How does a binder grip a surface that offers small alanines and a leucine on a helix, an exposed strand edge, and polar loops around them? Nonpolar surface needs covering, while backbone groups and charges need partners. The target here is an HTH cro/C1-type domain-containing protein from Hyphomicrobiales.

Target sequence: MLTTGYQLAAARALIGMDQATLATLANVSADTIQSLEASKHEAIGGPVQSVKAVQTALEKEGVEFLNHGQPGVRLKNGAEGSGSITVEELTSENDE

Starting binder: SERRYLERRARELQRVLRRLLRRYLPGVDVEVTLVGDDLLILRFFDPNGRAFLAYGVDARRLFSDGEYTIEIPVRVVIIRINFVDGRPRARVVN

Computed backbone of the complex, before any changes:
């Protein structure tokens, strides 16, 4: 679950996406993305519908949200062949 | 300047994490990047050079006794990061 502004910024950094592109994919304004990220390490603010739209857009791009300890992000990576042995271990074993 | 200080701390954290990863997760690399004046992005890379994991850490909170826990879901490696006297420490805490 997307929970903090810095987690959102990390998601964009992970997949190399700027705020404007994410805004287009989520059908929100770029100012909305900027405002959500301005929550920094705090609980992400903003309209629930906007947060859900942004989370859904990132999930469609292959992002998975991690909330064990520091909020983070990873690639789901069932679709990527990079580092195939390592990647398969990540996708099949990471929930244990 | 404060920015130069934060960038130096970011490089120090990167070196510490790389040393730890070389020991426990060879083939996994990390980059620590200062974004703006308050965000550190930690990106972890697979052996093919592709980023697969990222965290955003508040740069200024790195001066506190705060503790950060990062889970790397490759072989259930949990890395705990904390600062002591303004210097980063990292260890595996499975």
């Amino acid at each position: 679950m997307l929970t903090t502004g810095y987690q959102l910024a990390a998601a964009r950094a992970l997949i190399g996406m700027d705020q404007a592109t994410l805004a287009t994919l989520a059908n929100v304004s770029a100012d909305t993305i900027q405002s959500l990220e301005a929550s920094k390490h705090e609980a992400i603010g903003g309209p629930v519908q906007s947060v859900k739209a942004v989370q859904t857009a990132l999930e469609k791009e292959g992002v998975e949200f991690l909330n064990h300890g520091q909020p983070g992000v990873r690639l789901k990576n069932g679709a990527e062949g990079s580092g195939s042995i390592t990647v398969e271990e990540l996708t099949s074993e990471n929930d244990e | 300047s404060e920015r130069r200080y934060l960038e130096r701390r970011a490089r120090e954290l990167q070196r510490v994490l790389r040393r730890l990863l070389r020991r426990y997760l060879p083939g996994v690399d990390v980059e620590v990047t200062l974004v703006g004046d308050d965000l550190l992005i930690l990106r972890f890379f697979d052996p093919n050079g592709r980023a697969f994991l990222a965290y955003g850490v508040d740069a200024r909170r790195l001066f506190s006794d705060g503790e950060y826990t990062i889970e790397i879901p490759v072989r259930v490696v949990i890395i705990r990061i904390n600062f002591v006297d303004g210097r980063p420490r990292a260890r595996v805490v499975n």

Every structure and binding outcome below is a prediction from a modelled interface, not a measurement. Initially, the binder's third strand pairs with target V73 and L75, and its second lies against the helix bearing target Y6, A10 and A13. Edits are always to the binder, and each design is built on and compared with the best design so far.

Problem 1. Binder L39, in the second strand, rests against target Y6. A54, in the third, touches target A10 and L14 and pairs with V73. What do L39→R and A54→S do?

Solution. The design ranks far lower, with no reliable binding arrangement. Making two nonpolar contacts polar probably weakens the packing.

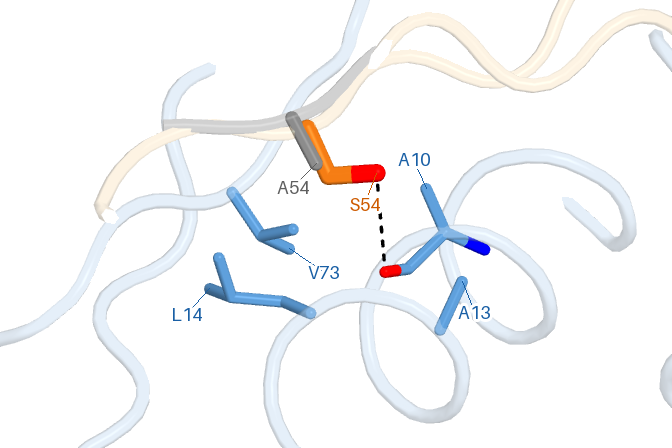
A54→S beside target A10, A13, L14 and V73, with the old side chain gray, the new orange and the target blue. Only one of the repeated predictions is pictured each time, with dashes for its possible hydrogen bonds; the text counts only contacts that most of the models share.

Problem 2. Third-strand L53 grazes target L14, L66, V73 and R74. How does L53→V fare with its neighbour's edit, A54→M?

Solution. Predicted binding is much weaker. V53 meets target R74 and M54 reaches target A13, but binder I41 and R43 lose A13. Methionine may prop the surfaces apart.

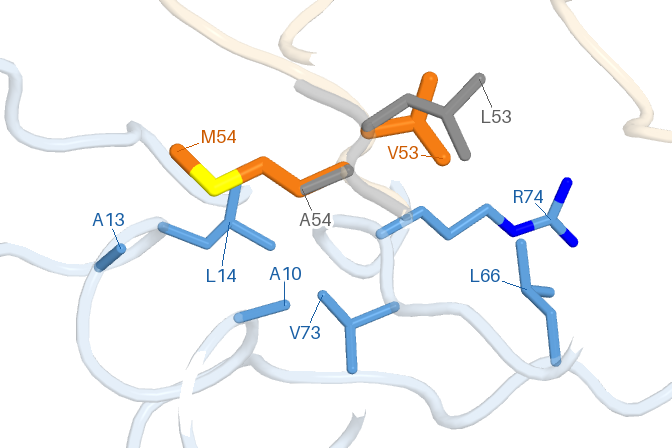
A54→M and L53→V near target A10, A13, L14 and R74.

Problem 3. Loop residue P47 has no lasting target contact, while R61, in the second helix, touches target H41. What follows from P47→K and R61→S?

Solution. The rank hardly moves. Neither new residue holds the target, so the H41 contact from position 61 looks dispensable.

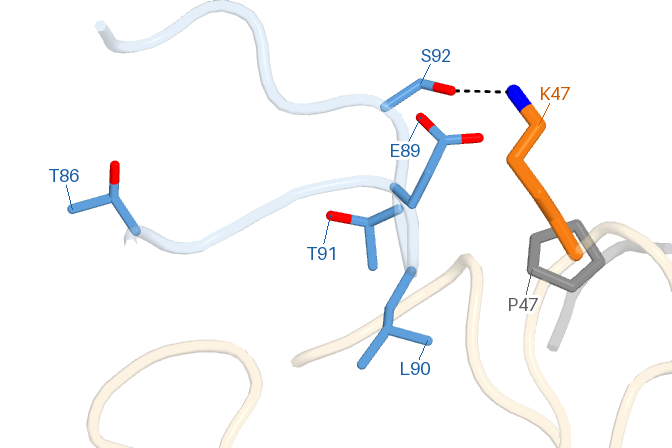
P47→K near target E89, L90 and T91.

Problem 4. In the second strand, L39 covers target Y6 and I41 covers target A10 and A13. What about L39→F with I41→Y?

Solution. The modelled interface deteriorates sharply. F39 adds target A9 and Y41 hydrogen-bonds to the target L14 backbone, yet binder A54 loses A10 and R43 loses A13. The rings probably crowd the helix.

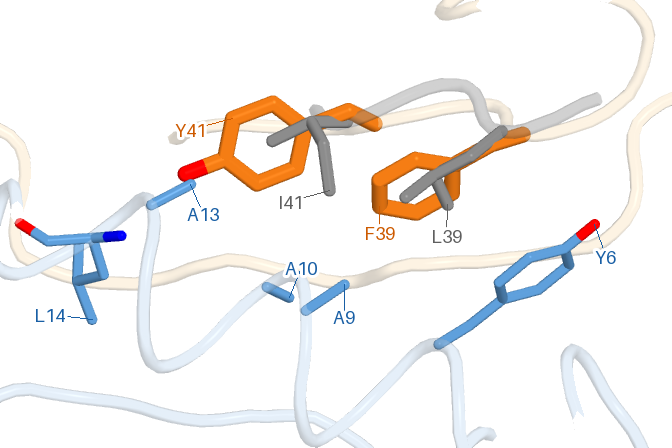
I41→Y and L39→F beside target Y6, A9, A10, A13 and L14.

Problem 5. Loop residue R50 forms a salt bridge with target E80. What happens when R50→M accompanies I41→F, over target A10 and A13?

Solution. This design ranks far lower and finds no dependable placement. Either the added bulk or the missing charge could be responsible.

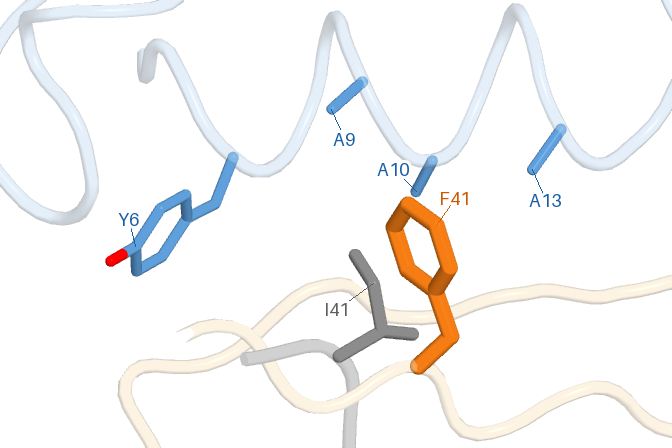
I41→F near target Y6, A9, A10 and A13.

Problem 6. Loop residue A51 brushes target L14 and L75, and A54 sits against target A10 and L14. How do A51→L and A54→L compare?

Solution. They rank far lower, leaving the complex's arrangement uncertain. Leucine suits nonpolar surroundings, but there may be too little room.

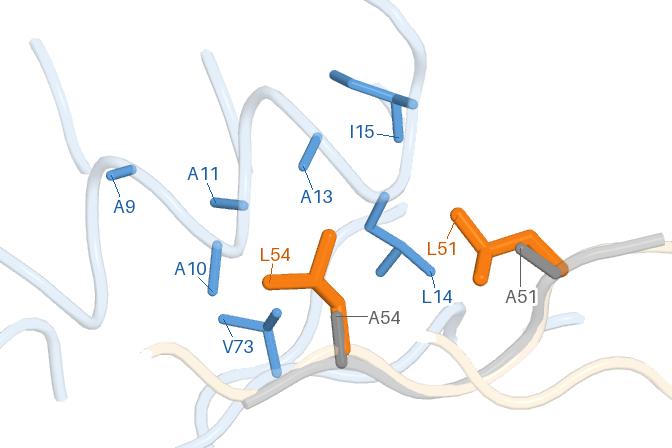
A54→L and A51→L near target A10, A13, L14 and V73.

Problem 7. Third-strand Y55 lies across target Q70, P71 and G72, and fourth-strand E71 skims target H68. What comes of Y55→T and E71→Q?

Solution. The design is predicted to bind more weakly. Q71 still skims H68, while T55 trades broad packing for a hydrogen bond to the target P71 backbone. Binder T69 loses its backbone pairing with Q70, so the loop may be less well held.

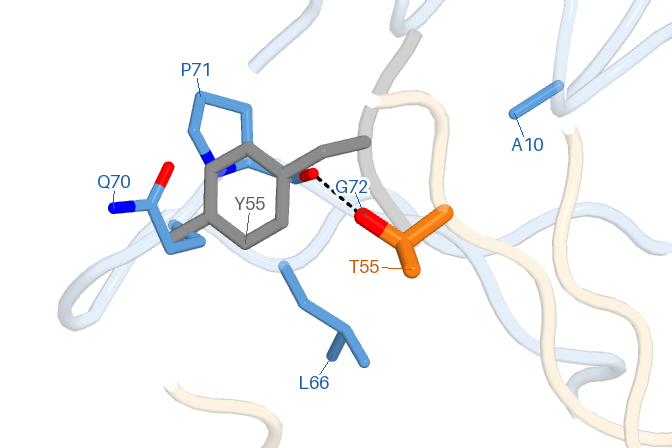
Y55→T beside target Q70, P71 and G72.

Problem 8. P47 stays clear of the target, and A54 touches target A10 and L14. What do P47→I and A54→S give?

Solution. The design ranks lower. I47 makes no steady contact; S54 keeps alanine's contacts and hydrogen-bonds to the A10 backbone. That bond may not repay the cost of taking a hydroxyl out of water.

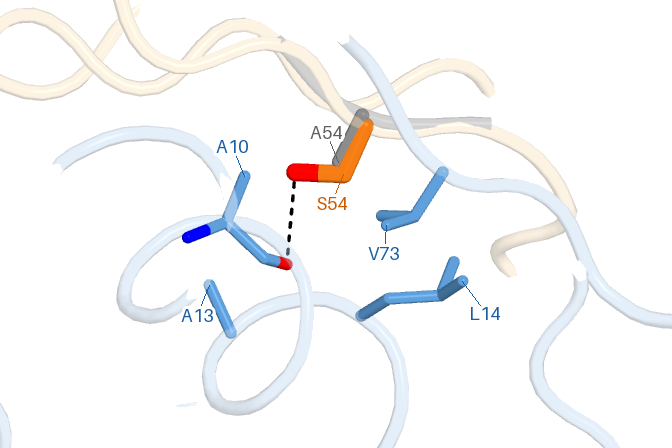
A54→S near target A10, A13, L14 and V73.

Problem 9. A51 only brushes target L14 and L75, and fifth-strand V77 lacks a steady contact. What is the effect of A51→P and V77→A?

Solution. The modelled interface improves greatly, and both edits are carried forward. Their contacts barely change, but the binder shifts: its I70 meets target Q70, while I41 loses target A13 and G56 its bond to Q70. These contacts do not explain the gain.

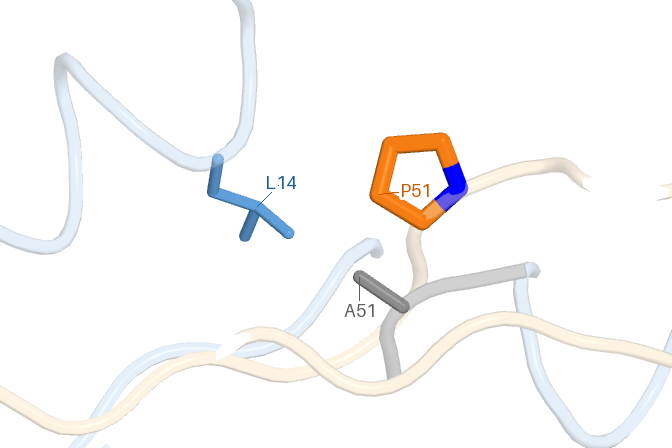
A51→P near target L14.

Problem 10. First-strand V32 has no lasting contact, and fourth-strand P73 leans on target R74. How do V32→A and P73→E fare?

Solution. Predicted binding is tighter, making this the best design so far. A32 stays clear and E73 only grazes target H68. Binder G56 and V57 engage target Q70 as Y68, T69 and I70 release it, and D58 hydrogen-bonds to target H41. Removing proline may let the strand settle differently, though neither edit is tested alone.

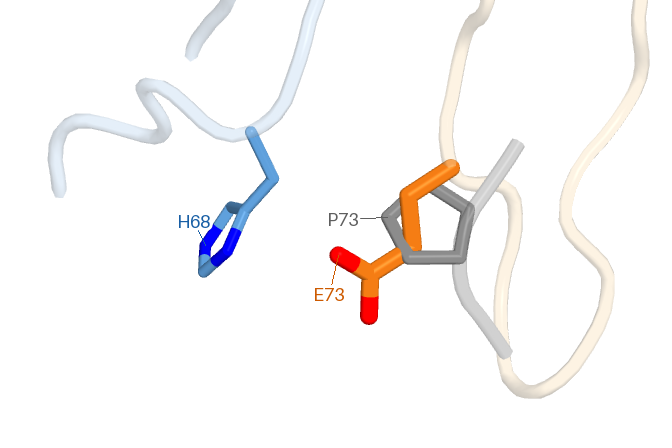
P73→E near target H68.

Problem 11. Second-strand D38 hydrogen-bonds to target Y6 and forms a salt bridge with target K40. Third-strand V57 touches target Q70. What do D38→E and V57→K change?

Solution. The design ranks lower. E38 keeps the salt bridge but loses Y6; K57 hydrogen-bonds to Q70 while binder G56 stops doing so. Aspartate's shorter reach may serve both partners better.

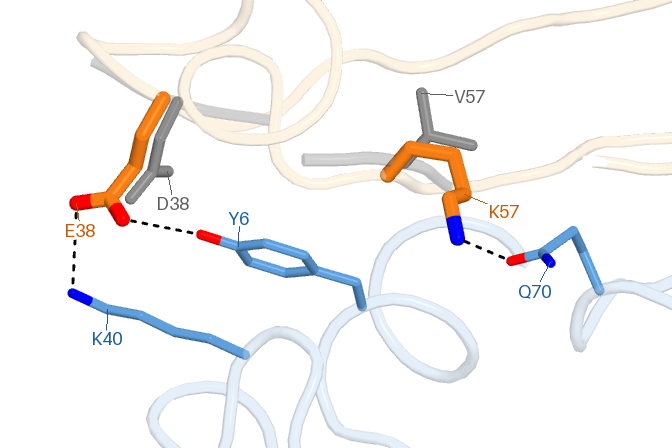
D38→E and V57→K with target Y6, K40 and Q70.

Problem 12. Second-strand R43 now touches target I85, and the third-strand G56 backbone bonds to target Q70. What about R43→E and G56→Y?

Solution. Binding is predicted to be far weaker. E43 loses contact. Y56 keeps the bond and covers target Y6 and A10, but binder I41 and A54 both lose A10, suggesting the ring displaces them.

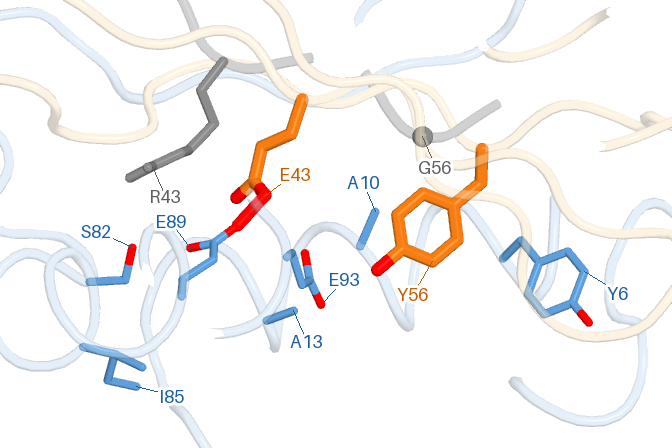
G56→Y and R43→E near target Y6, A10 and I85.

Problem 13. L53 has only glancing contacts, while Y55 spans target Q70, P71 and G72. How does L53→Y work with Y55→T?

Solution. The ranking is essentially unchanged. Y53 lies against target L66, G72 and V73; T55 touches Q70 and bonds to the P71 backbone. One ring may compensate for the other's removal.

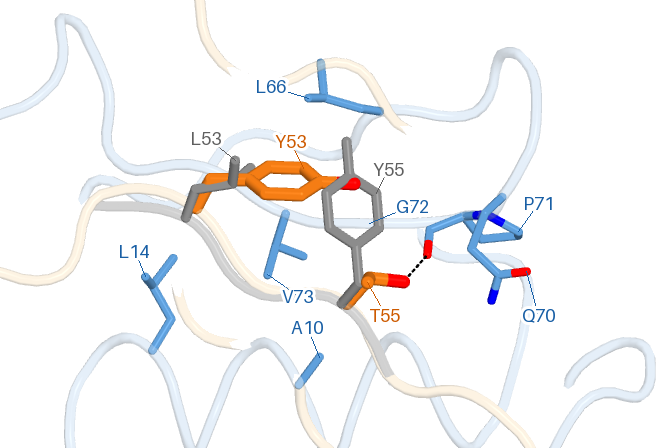
Y55→T and L53→Y near target L66, Q70, P71, G72 and V73.

Problem 14. Q14, in the first helix, has no steady contact; P51 now rests on target G81 and S82. What follows from Q14→E and P51→A?

Solution. Predicted binding stays about level. E14 remains uninvolved and A51 pairs with the S82 backbone. Proline appears unnecessary here, despite its presence in the earlier gain.

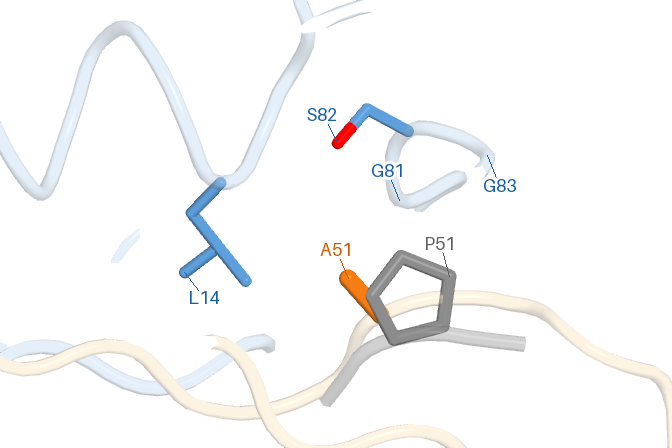
P51→A near target L14, G81 and S82.

Problem 15. Fourth-strand I70 lightly touches target Q70. What if I70→R accompanies P51→A, beside target G81 and S82?

Solution. The modelled interface deteriorates badly. R70 holds nothing and A51 only brushes the target. Binder E71 and I72 lose target Q70, and D58 its bond to H41. Since P51→A was just tolerated, arginine is the likelier cause, perhaps by unsettling the strand.

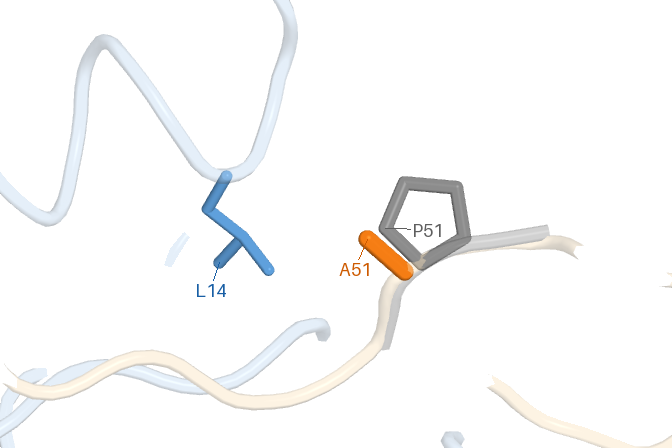
P51→A near target L14.

Problem 16. Binder E71 now pairs backbones with target Q70, and E73 grazes target H68. What do E71→F and E73→R do?

Solution. The design ranks about the same. F71 keeps the pairing and R73 has no lasting contact, so neither negative charge seems essential.

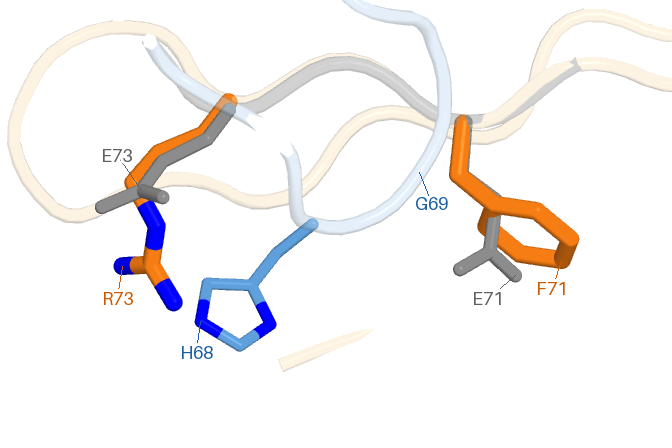
E71→F and E73→R near target H68 and G69.

Problem 17. L39 covers target Y6, and E71 pairs with target Q70. How do L39→N and E71→A fare?

Solution. Predicted binding weakens. Both contacts persist, but the binder shifts, bringing its R60 near the like-charged target K40. That repulsion, or asparagine's poorer match to an aromatic ring, may contribute.

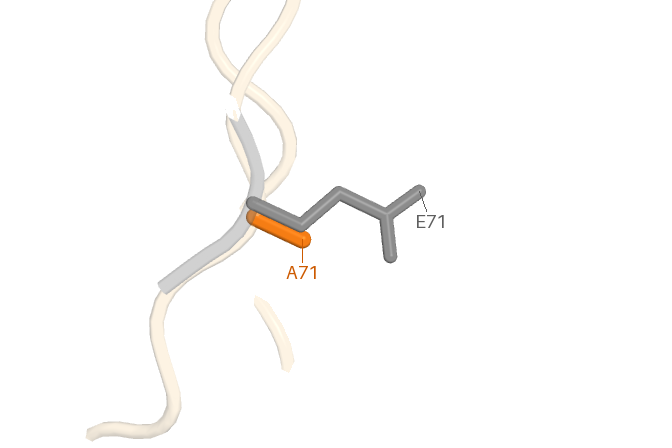
E71→A, with no target residue close enough to draw.

Problem 18. First-strand V35 touches target L90, and P51 touches target G81 and S82. What results from V35→E and P51→A?

Solution. The rank holds roughly steady. E35 leaves L90, A51 only brushes target L14 and L75, and binder D38 packs less against target K40. These contacts appear to be minor.

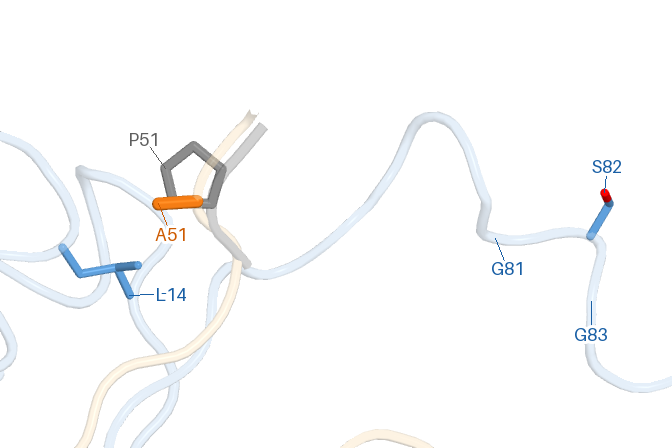
P51→A beside target L14, G81 and S82.

Problem 19. R50 pairs its charge with target E80, and A54 sits against target A10 and L14. What about R50→E and A54→Y?

Solution. The design ranks lower. E50 loses the salt bridge, and Y54 reaches target A13 while binder I41 loses A10. Charge reversal and crowding are both plausible causes.

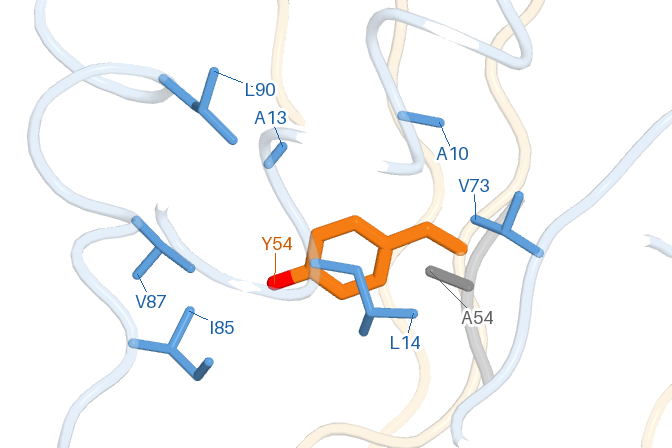
A54→Y near target A10, A13, L14 and V73.

The best overall is design 10, carrying V32→A, A51→P, P73→E and V77→A. It ranks far above the start, with a confidently predicted interface.

Final binder: SERRYLERRARELQRVLRRLLRRYLPGVDVEATLVGDDLLILRFFDPNGRPFLAYGVDARRLFSDGEYTIEIEVRVAIIRINFVDGRPRARVVN

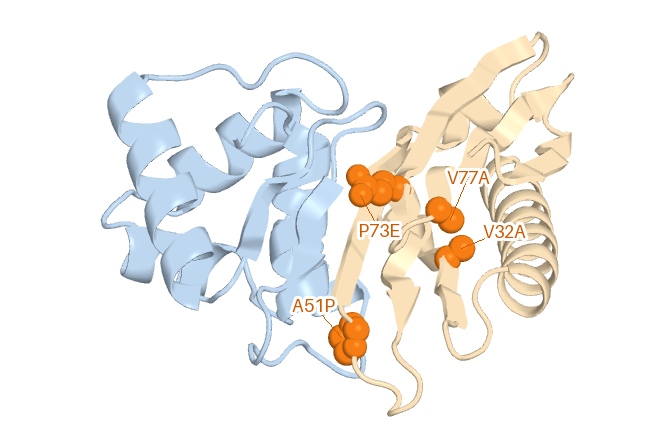
The final complex, with the target pale blue, the binder pale orange and changed side chains as orange spheres.

The predictions favor backbone pairing from binder F52 and A54 to target L75 and V73, with G56 and E71 holding the backbone-bonded connection to target Q70. Against the target helix they favor compact side chains: alanine at 54, glycine at 56, and aliphatic L39 and I41 over target Y6 and A10. Around this core, binder D38 serves target Y6 and K40, D58 bonds to target H41, and R50 pairs with target E80. Isoleucine is preferred to arginine at binder 70, and a ring at 55 or 53 seems useful beside target G72. Binder positions 51, 71 and 73 allow some variety.

The predictions disfavor extra bulk at binder 39, 41, 54 and 56, polar replacements at 39 and 54, and loss of the positive charge at 50. Because edits came in pairs, these preferences remain inferences, but several lower-ranked designs teach the same lesson: a new contact is little help if it displaces those around it.